Designing an antibody Fv against 2-oxoglutarate ferredoxin oxidoreductase subunit delta

The surface covered by this antibody consisted of two helical stretches, their neighbouring loops, and the end of a strand. The helices offered mostly nonpolar side chains, while the strand and the loop after it carried aromatic and positively charged ones. This surface belonged to the delta subunit of 2-oxoglutarate ferredoxin oxidoreductase from Actinomycetota. All structures and binding changes described here were computed by a predictive model, and none was measured.

Target sequence: MAATDPTDHTDTAAGRVSRGTLVIDTERCKGCELCIAACPPSVLEMSAEVNEMGYRFPVLHVGCTGCTACQMVCPDYVFDVYRFKKERPAGEASA

Starting design: VH: EVQLVQSGAEVKKPGESLKISCKGSGYDVTKYFLGWVRQMPGKGLEWMGLIIFRVSHAEYSPSFQGQVTISADKSITTAYLQWSSLKASDTAMYYCARDNNYLGNAYDSWGQGTLVTVSS VL: DIVMTQTPLSSPVTLGQPASISCRSSQSTNAGYDVDAVSWLQQRPGQPPRLLIYEADYRFSGVPDRFSGSGAGTDFTLKISRVEAEDVGVYYCMQTYKLPYTFGGGTKVEIK

Modelled complex:
Amino acid sequence: MAATDPTDHTDTAAGRVSRGTLVIDTERCKGCELCIAACPPSVLEMSAEVNEMGYRFPVLHVGCTGCTACQMVCPDYVFDVYRFKKERPAGEASA
Amino acid sequence: EVQLVQSGAEVKKPGESLKISCKGSGYDVTKYFLGWVRQMPGKGLEWMGLIIFRVSHAEYSPSFQGQVTISADKSITTAYLQWSSLKASDTAMYYCARDNNYLGNAYDSWGQGTLVTVSS
Amino acid sequence: DIVMTQTPLSSPVTLGQPASISCRSSQSTNAGYDVDAVSWLQQRPGQPPRLLIYEADYRFSGVPDRFSGSGAGTDFTLKISRVEAEDVGVYYCMQTYKLPYTFGGGTKVEIK
């Protein structure tokens, strides 16, 4: 399977199936929202509550691809990014 | 069909400015990044940097930081690579490539290349 | 920076025989799980690169099944099971785990 087309029907649940995840250091965040704008699947939103500095911080929803856009744009080093292996037959090169 | 079409070959003199382009089509450019790769004559591939189209955010290899500018205009699905003052050592082939975050950020589609020749 | 070291530099191969290309990274290319963000690219003479293998061992769409990738962590291999004339070119590994992204130095495959 080649999931290179953003309109691929196997990815219609991208917001429901995560290919990666984030560890978010919420106390470093100063509320700039750059990560929200940068996230290609739009799975980040700002929290309702504030951190100790008084800033809202990002919250992750299902659908992360592990692309690192949020980490790249973040001036406060809030994100560590991790990628999951998609479900594929073990040891097989892409058909 | 995913396509990346680059601007044509350039012959320039040292000290001149240059802006080359890479136009994406057949996909939503705002869902992906786009990378720039240099290949000096007879040499291997060098990663120069990338742009996140969605927000026009550029990242640079330390070797190219301050040497070039990477930018985009998403309204015309086009990324740019730009020099303010070319050097003879900038003579190379320059490729753009789509950075596919669904494939571990593999570069899954490549432009045809733009040959830049800088000579006195 | 993660250094990608390719061997051999040149691989002359008889038509129909296998070829094997090695790539070693200076740091793990694993994004914290089983995924290794290593790709293999082919550049035929006079052409742009094209993707063969992504995430160490998945063959990209349209790539012949004689190409296969393997490896994890720091050691990666591209194999061509039966080299054909159109396989002549330079092969690169690439890591996309950490910025700056880096390529291997390339391996030239040629028919002897």

The binder's heavy and light variable domains are called VH and VL, and numbering runs sequentially along each chain. At the start, VH F33, L50, I52, H57 and E59 gathered around target M72, joined by VL L99. VH R54 lay along target A37 to S42, and the VL loops covered target Y82 to K85. Each mutant was built from the current lead, the best design up to that point, and compared with it.

1. The swap VL S61M, in CDR-L2, was predicted to leave binding about the same. The serine had no stable contact with the target, whereas the longer methionine reached target P6. Elsewhere, VH Y32 and N100 gained hydrogen bonds to target D5 and T7, respectively. These contacts all lay near the target's N-terminus, outside the main site, and apparently added little. The starting design remained the current lead.

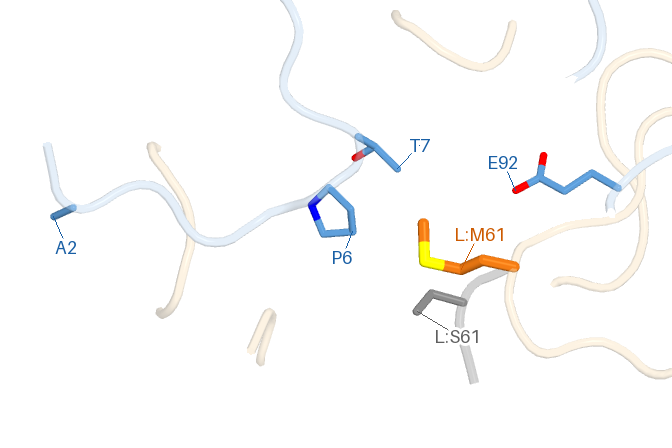
VL S61M is shown with the old side chain in gray, the new one in orange, and target A2, P6, T7 and E92 in blue. Here and below, any dashes link polar atoms that lie close in one sampled model; the text follows the consensus of the predictions, so the two can differ.

2. VH K31L/H57L, in CDR-H1 and CDR-H2, was predicted to impair binding. VH L31 rested against target P40, which the lysine had only grazed. VH L57 still touched target V73, but the histidine's packing and hydrogen bond with target M72 were gone, and the binder shifted. A leucine side chain cannot form hydrogen bonds, which may have contributed, although the two swaps were not separated. Neither was kept.

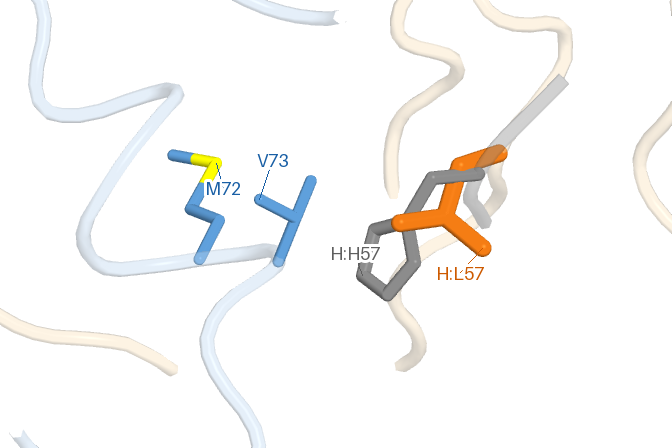
VH H57L is shown beside target M72 and V73.

3. Combining VH N101S in CDR-H3 with VL Y58I in CDR-L2 was predicted to improve binding. The serine preserved the asparagine's contact with target C67 and added a hydrogen bond to target T65, while the backbone of VH Y102 gained one to target R19. VL I58 gave up the tyrosine's contact with target K85. A small hydroxyl side chain plausibly suited the target loop, but the gain could not be assigned to either swap alone. Both entered the current lead.

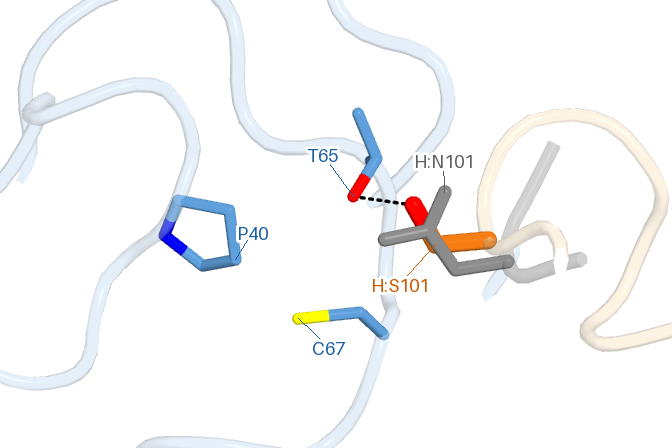
VH N101S is shown with target P40, T65 and C67.

4. With VL Y33E, in CDR-L1, predicted binding hardly changed. The tyrosine had leaned on target F84, whereas the glutamate only brushed target R83 and K85 and formed no salt bridge with either. The aromatic contact therefore seemed dispensable, and a negative charge merely near positive ones brought no evident benefit. The tyrosine stayed.

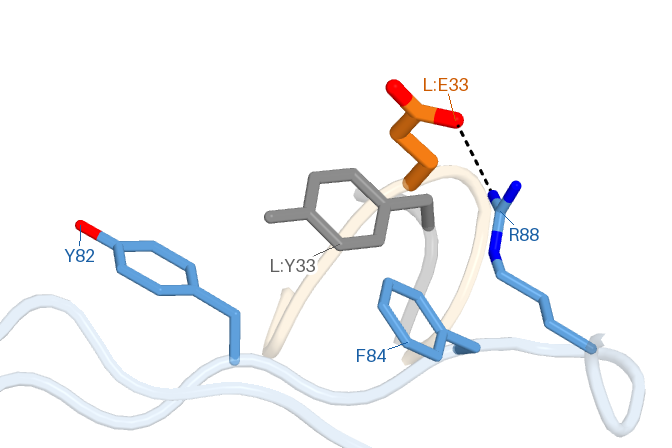
VL Y33E is shown with target Y82, F84 and R88.

5. VH I52E/N105Q, in CDR-H2 and CDR-H3, was predicted to impair binding severely. VH I52 had sat against target A69 and M72, and VH N105 had hydrogen-bonded to target R83. The mutant could not be placed reliably on the target, so its contacts were unknown. Burying a carboxylate against nonpolar side chains is costly and offered a likely explanation, though the longer glutamine may also have mattered. The pair was dropped.

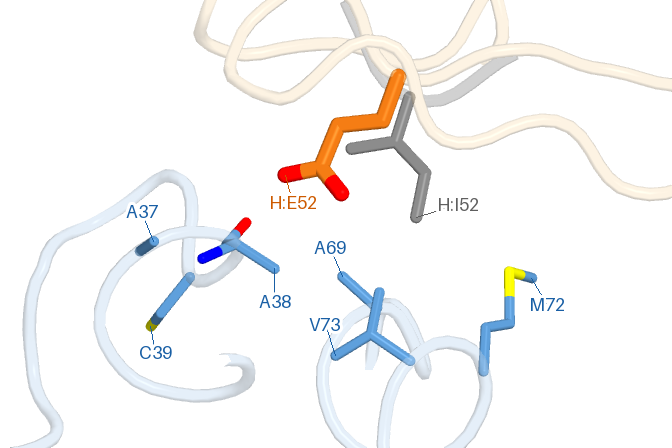
VH I52E is laid onto the earlier design's pose, among target A37, A38, C39, A69, M72 and V73.

6. The CDR-H3 swap VH G104Y made little difference to predicted binding. The glycine had scarcely reached target R83, while the tyrosine lay against target R19 and R83 and hydrogen-bonded to the R19 backbone. The binder also moved, rearranging hydrogen bonds near target T65 and C67 and separating VH Y102 from target H9 and VL Y33 from target F84. Gains and losses may have cancelled, and the current lead was unchanged.

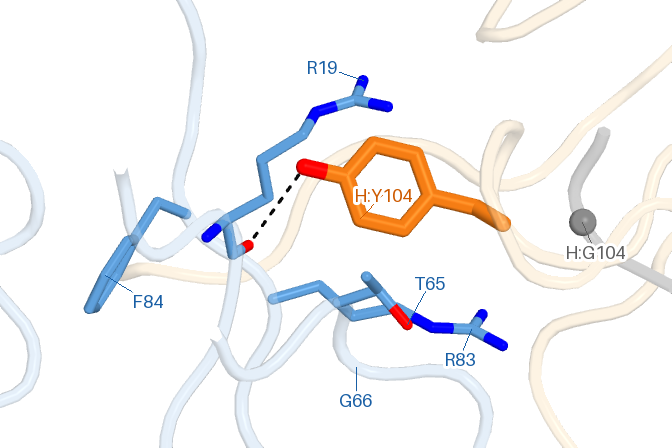
VH G104Y is shown with target R19, T65, G66, R83 and F84.

7. VL Y101R, in CDR-L3, was predicted to improve binding. Tyrosine and arginine alike made only glancing contact with target M72, and the hydrogen bond from VH S101 to target T65 was lost. The contacts did not explain the gain. Because the swap was made alone, however, the gain belonged to it, and VL R101 was carried forward.

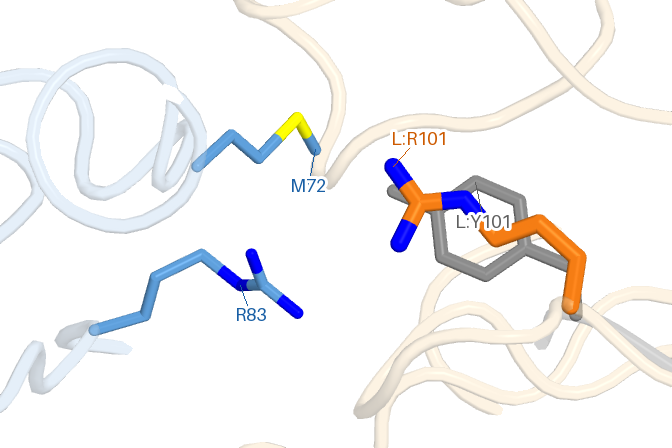
VL Y101R is shown with target M72 and R83.

8. Together, VH F33M/R54I, in CDR-H1 and CDR-H2, were predicted to impair binding greatly. The phenylalanine had spanned target C67, A69 and M72, of which methionine retained only M72. The arginine had lain along target A38 to P40, hydrogen-bonding to target S42 and the backbone of A37 and C39, whereas isoleucine simply touched A38. VH H57 also lost its packing against target M72. Removing a broad ring and a multiple hydrogen-bond donor probably weakened two adjoining parts of the interface, and the mutant was set aside.

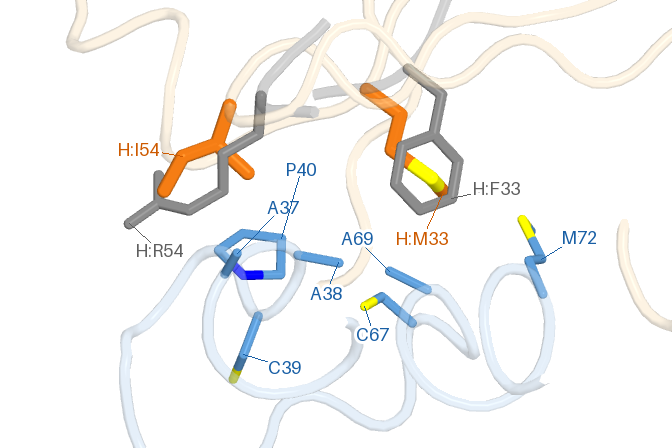
VH F33M/R54I is shown with target A37 to P40, C67, A69 and M72.

9. Predicted binding stayed roughly level with VL A37L, in CDR-L1. Leucine was long enough to press against target R83, which alanine had hardly touched. That arginine gained a salt bridge to VL E55 but lost its hydrogen bond to VH N105. This looked like an even exchange of partners, and the current lead stayed as it was.

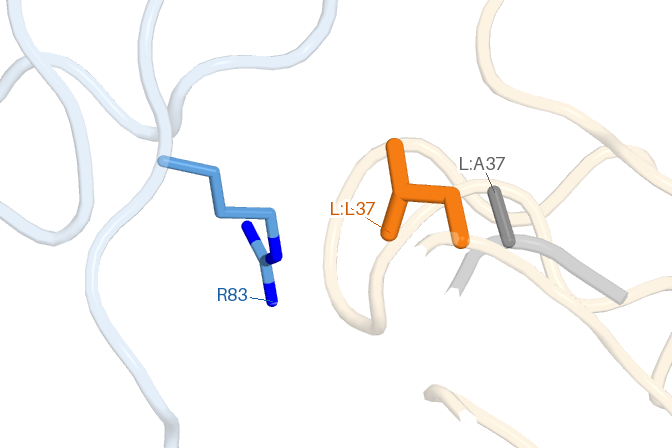
VL A37L is shown next to target R83.

10. VH I52F in CDR-H2, paired with VL D34Y in CDR-L1, was predicted to impair binding sharply. The phenylalanine touched target A38, P40 and A69 but no longer M72, and nearby VH R54 lost its hydrogen bond to target S42. VL Y34 settled against target Y82 and R83, where the aspartate had only skimmed K85. Target R83 also traded its bond with VH N105 for bonds with VH Y102 and VL E55. The ring at VH 52 may have been too bulky for its place, though the VL swap could have shared the blame. Neither was retained.

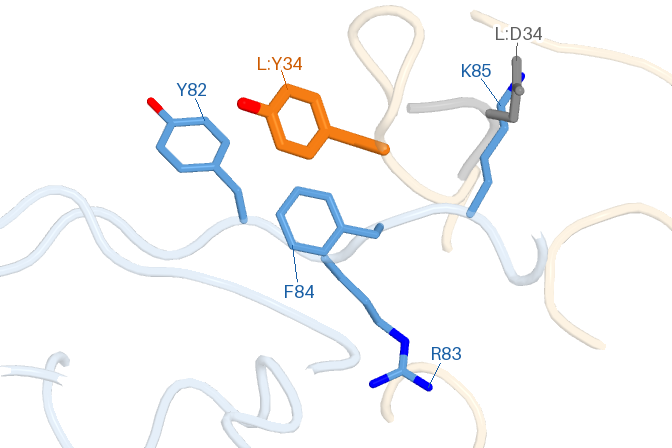
VL D34Y is shown with target Y82 to K85, with the old binder laid onto the new pose.

11. On its own, VH F33W in CDR-H1 was predicted to impair binding severely. The phenylalanine had covered target C67, A69 and M72, and no trustworthy arrangement of the complex emerged with tryptophan. Since both side chains are aromatic, the size or shape of the indole was the likely difficulty, but there were no new contacts to confirm this. Phenylalanine was kept.

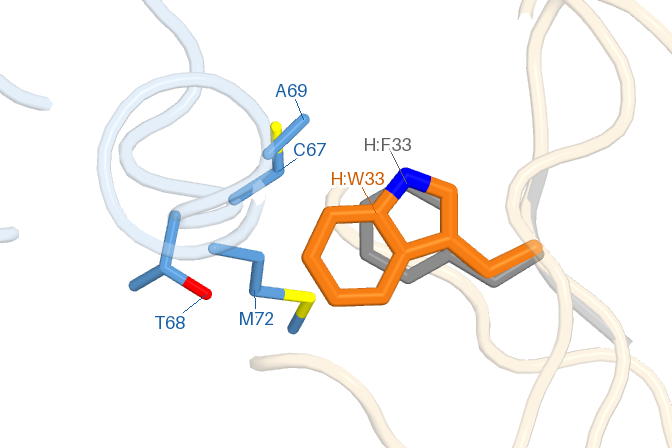
VH F33W is laid onto the earlier design's pose, beside target C67, T68, A69 and M72.

12. VH Y102D in CDR-H3 with VL T96V in CDR-L3 was predicted to have little effect on binding. The tyrosine had contacted target T65 and, through its backbone, hydrogen-bonded to target R19. Aspartate replaced these with a salt bridge to R19, while VL 96 stayed at the fringe of target R83. The binder shifted and VH H57 came away from target M72, so the new charge pair perhaps only offset the losses. The swaps were not adopted.

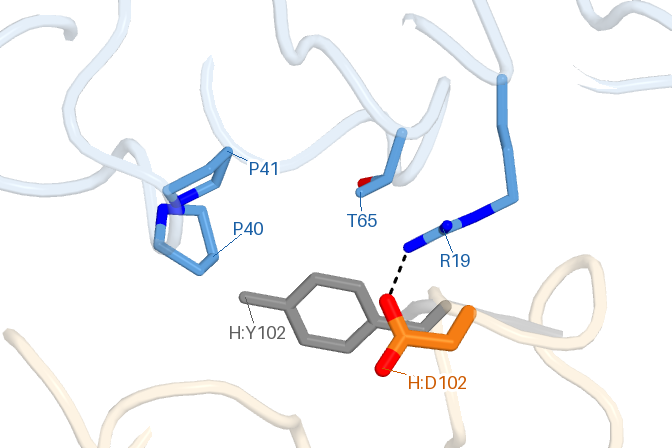
VH Y102D is shown with target R19, P40, P41 and T65.

13. The mutant carrying VH D99E in CDR-H3 and VL A37L in CDR-L1 was predicted to improve binding. Neither acid at VH 99 made a lasting target contact, and the leucine again met target R83. The backbones of VH S101 and Y102 now hydrogen-bonded to that arginine, and VH S101 regained its bond to target T65. Meanwhile VH N105 released target R83, and VH R54 left target P40. Since VL A37L alone had been neutral in the same background, VH D99E made the difference, possibly by adjusting the CDR-H3 loop and possibly only with the leucine present. Both swaps joined the current lead.

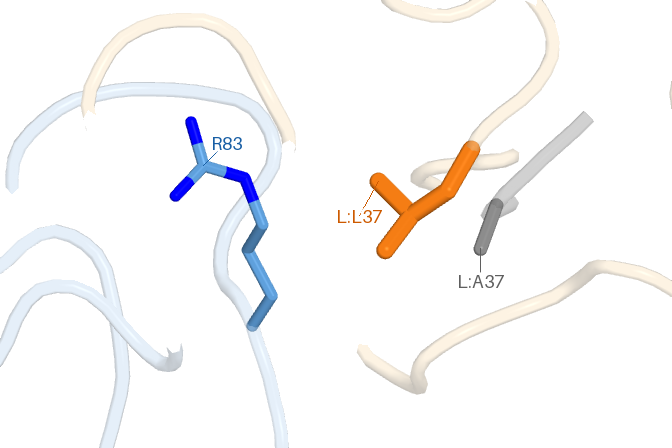
VL A37L is shown with the side chain of target R83.

14. VH R54I/S101Y, in CDR-H2 and CDR-H3, was predicted to impair binding by a large margin. Isoleucine again touched only target A38, forfeiting the arginine's hydrogen bonds to target A37, C39 and S42. The tyrosine spread over target P40, T65 and C67 but lacked the serine's hydrogen bond to T65. Target R83 returned to VH N105 and lost its bonds to VH Y102 and VL E55. Both mutants containing VH R54I had now fared very poorly, which implicated that swap without isolating it. This pair was discarded.

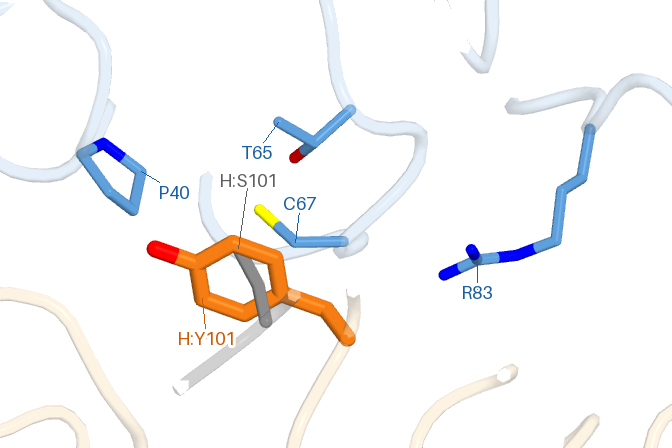
VH S101Y is shown with target P40, T65, C67 and R83.

15. The single CDR-H2 swap VH R54G was predicted to impair binding. Glycine kept none of the arginine's contacts with target A37, A38, C39 and S42, and the binder moved. Arginine probably suited this spot because its aliphatic stem could lie on the surface while its guanidinium donated hydrogen bonds to backbone carbonyls. Neither glycine nor isoleucine could do both. The arginine remained.

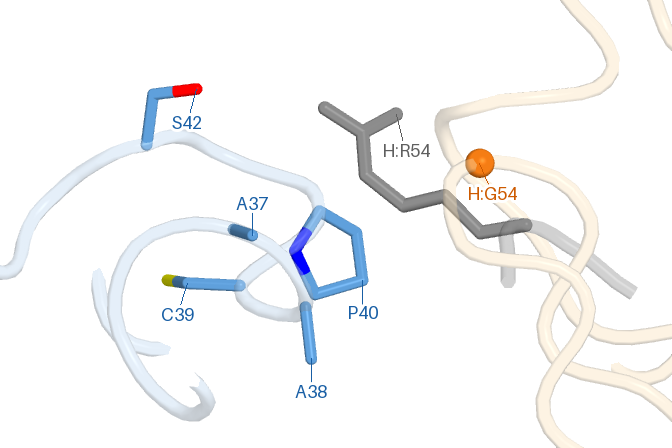
VH R54G is shown with target A37, A38, C39, P40 and S42.

16. VH S101H in CDR-H3, together with VL A31T in CDR-L1, was predicted to impair binding. Histidine preserved the serine's contacts with target T65, C67 and R83 and also reached target P40. VL A31 had formed a backbone-to-backbone hydrogen bond with target R83. The threonine still bonded to that backbone and also lay against the arginine, while VL Y33 lost touch with it. The contacts gave no clear reason for the decline, and neither swap was taken up.

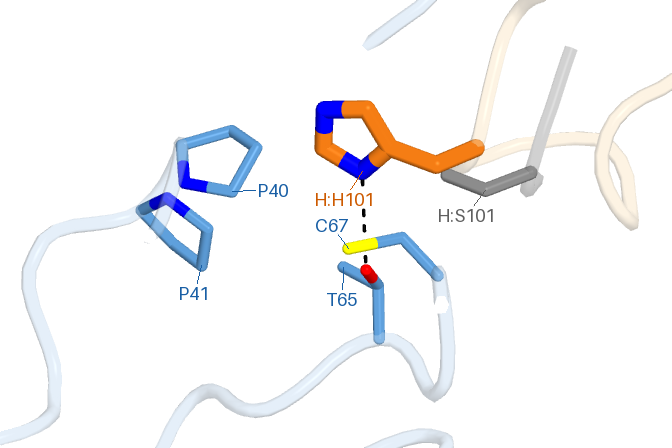
VH S101H is shown with target P40, P41, T65 and C67.

17. In CDR-H2 and CDR-H3, the pair VH H57W/S101E was predicted to impair binding. Tryptophan touched target V73 as histidine had, gaining no partner for its extra bulk. Glutamate lay against target T65 and C67 and kept the backbone bond to target R83, but lost the hydrogen bond to T65. An unpaired charge against this loop may have been costly, although the tryptophan could also have contributed. The current lead stood.

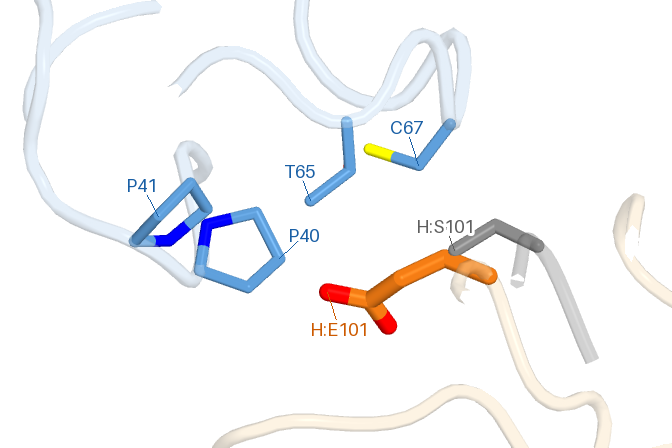
VH S101E is shown with target P40, P41, T65 and C67.

18. VH F33W/L103D, in CDR-H1 and CDR-H3, was predicted to impair binding. This time tryptophan covered target C67, A69 and M72, as phenylalanine had. The aspartate formed salt bridges with target R19 and K86, where leucine had only grazed R83. However, VH E59 left target M72, and VH R54 slid from target A37 and A38 toward P40. The larger ring may have displaced its neighbours, consistent with mutant 11. The milder penalty could have reflected either the salt bridges or the changed lead, and the mutant was not kept.

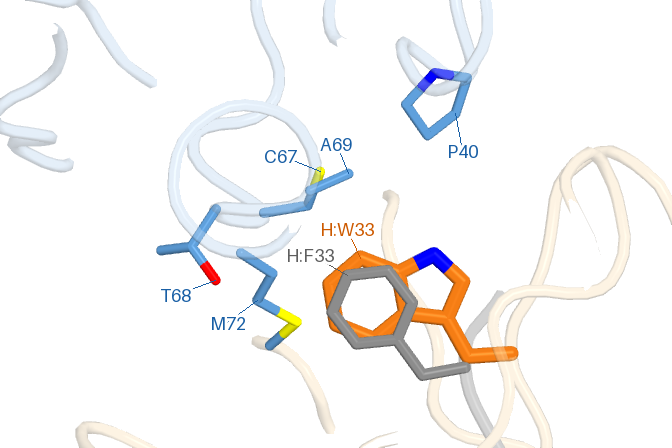
VH F33W is shown with target P40, C67, T68, A69 and M72.

The best design overall was mutant 13, which carried VH D99E/N101S and VL A37L/Y58I/Y101R. It was predicted to bind far better than the starting design, and its interface was modelled with confidence.

Final design: VH: EVQLVQSGAEVKKPGESLKISCKGSGYDVTKYFLGWVRQMPGKGLEWMGLIIFRVSHAEYSPSFQGQVTISADKSITTAYLQWSSLKASDTAMYYCARENSYLGNAYDSWGQGTLVTVSS VL: DIVMTQTPLSSPVTLGQPASISCRSSQSTNAGYDVDLVSWLQQRPGQPPRLLIYEADIRFSGVPDRFSGSGAGTDFTLKISRVEAEDVGVYYCMQTYKLPRTFGGGTKVEIK

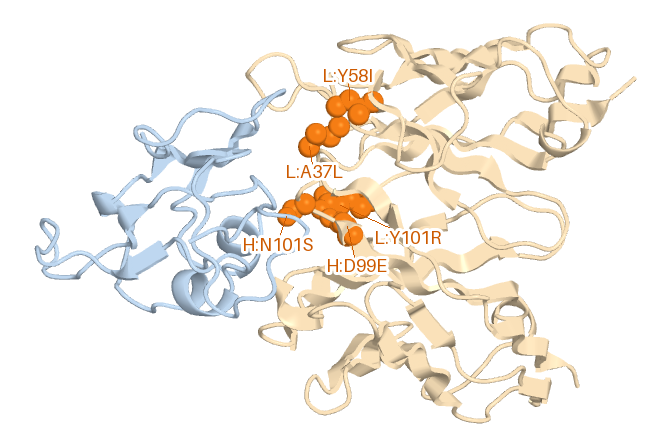
The whole final complex is shown with the target in pale blue, the binder in pale orange, and the side chains that differ from the start as orange spheres.

For this target, the predictions favored preserving a closely fitted nonpolar core over target C67, A69 and M72, with phenylalanine at VH 33 and isoleucine at VH 52, supported by VH L50 and VL L99. Beside it, they favored arginine at VH 54, to hydrogen-bond with target S42 and the backbone of target A37 and C39. Single swaps supported the choices at VH 33 and 54. The preferences for isoleucine at VH 52, histidine at VH 57 and a small serine at VH 101, facing target T65, rested on paired swaps and were less certain.

The other focus was target R83. The favored arrangement held it with backbone hydrogen bonds from VH S101, VH Y102 and VL A31, packing from VL L37 and its CDR-L1 neighbours, and a salt bridge from VL E55, while VL D57 paired with target K85. The predictions also favored arginine at VL 101 and, alongside VL L37, glutamate at VH 99, although neither had much direct contact with the target.

They argued against tryptophan at VH 33 and against removing the arginine at VH 54. More tentatively, they disfavored methionine at VH 33, an acid or a ring at VH 52, leucine or tryptophan at VH 57, and large or charged side chains at VH 101. Extra contacts at the rim, even salt bridges, were not enough to improve predicted binding in mutants that also disturbed the core.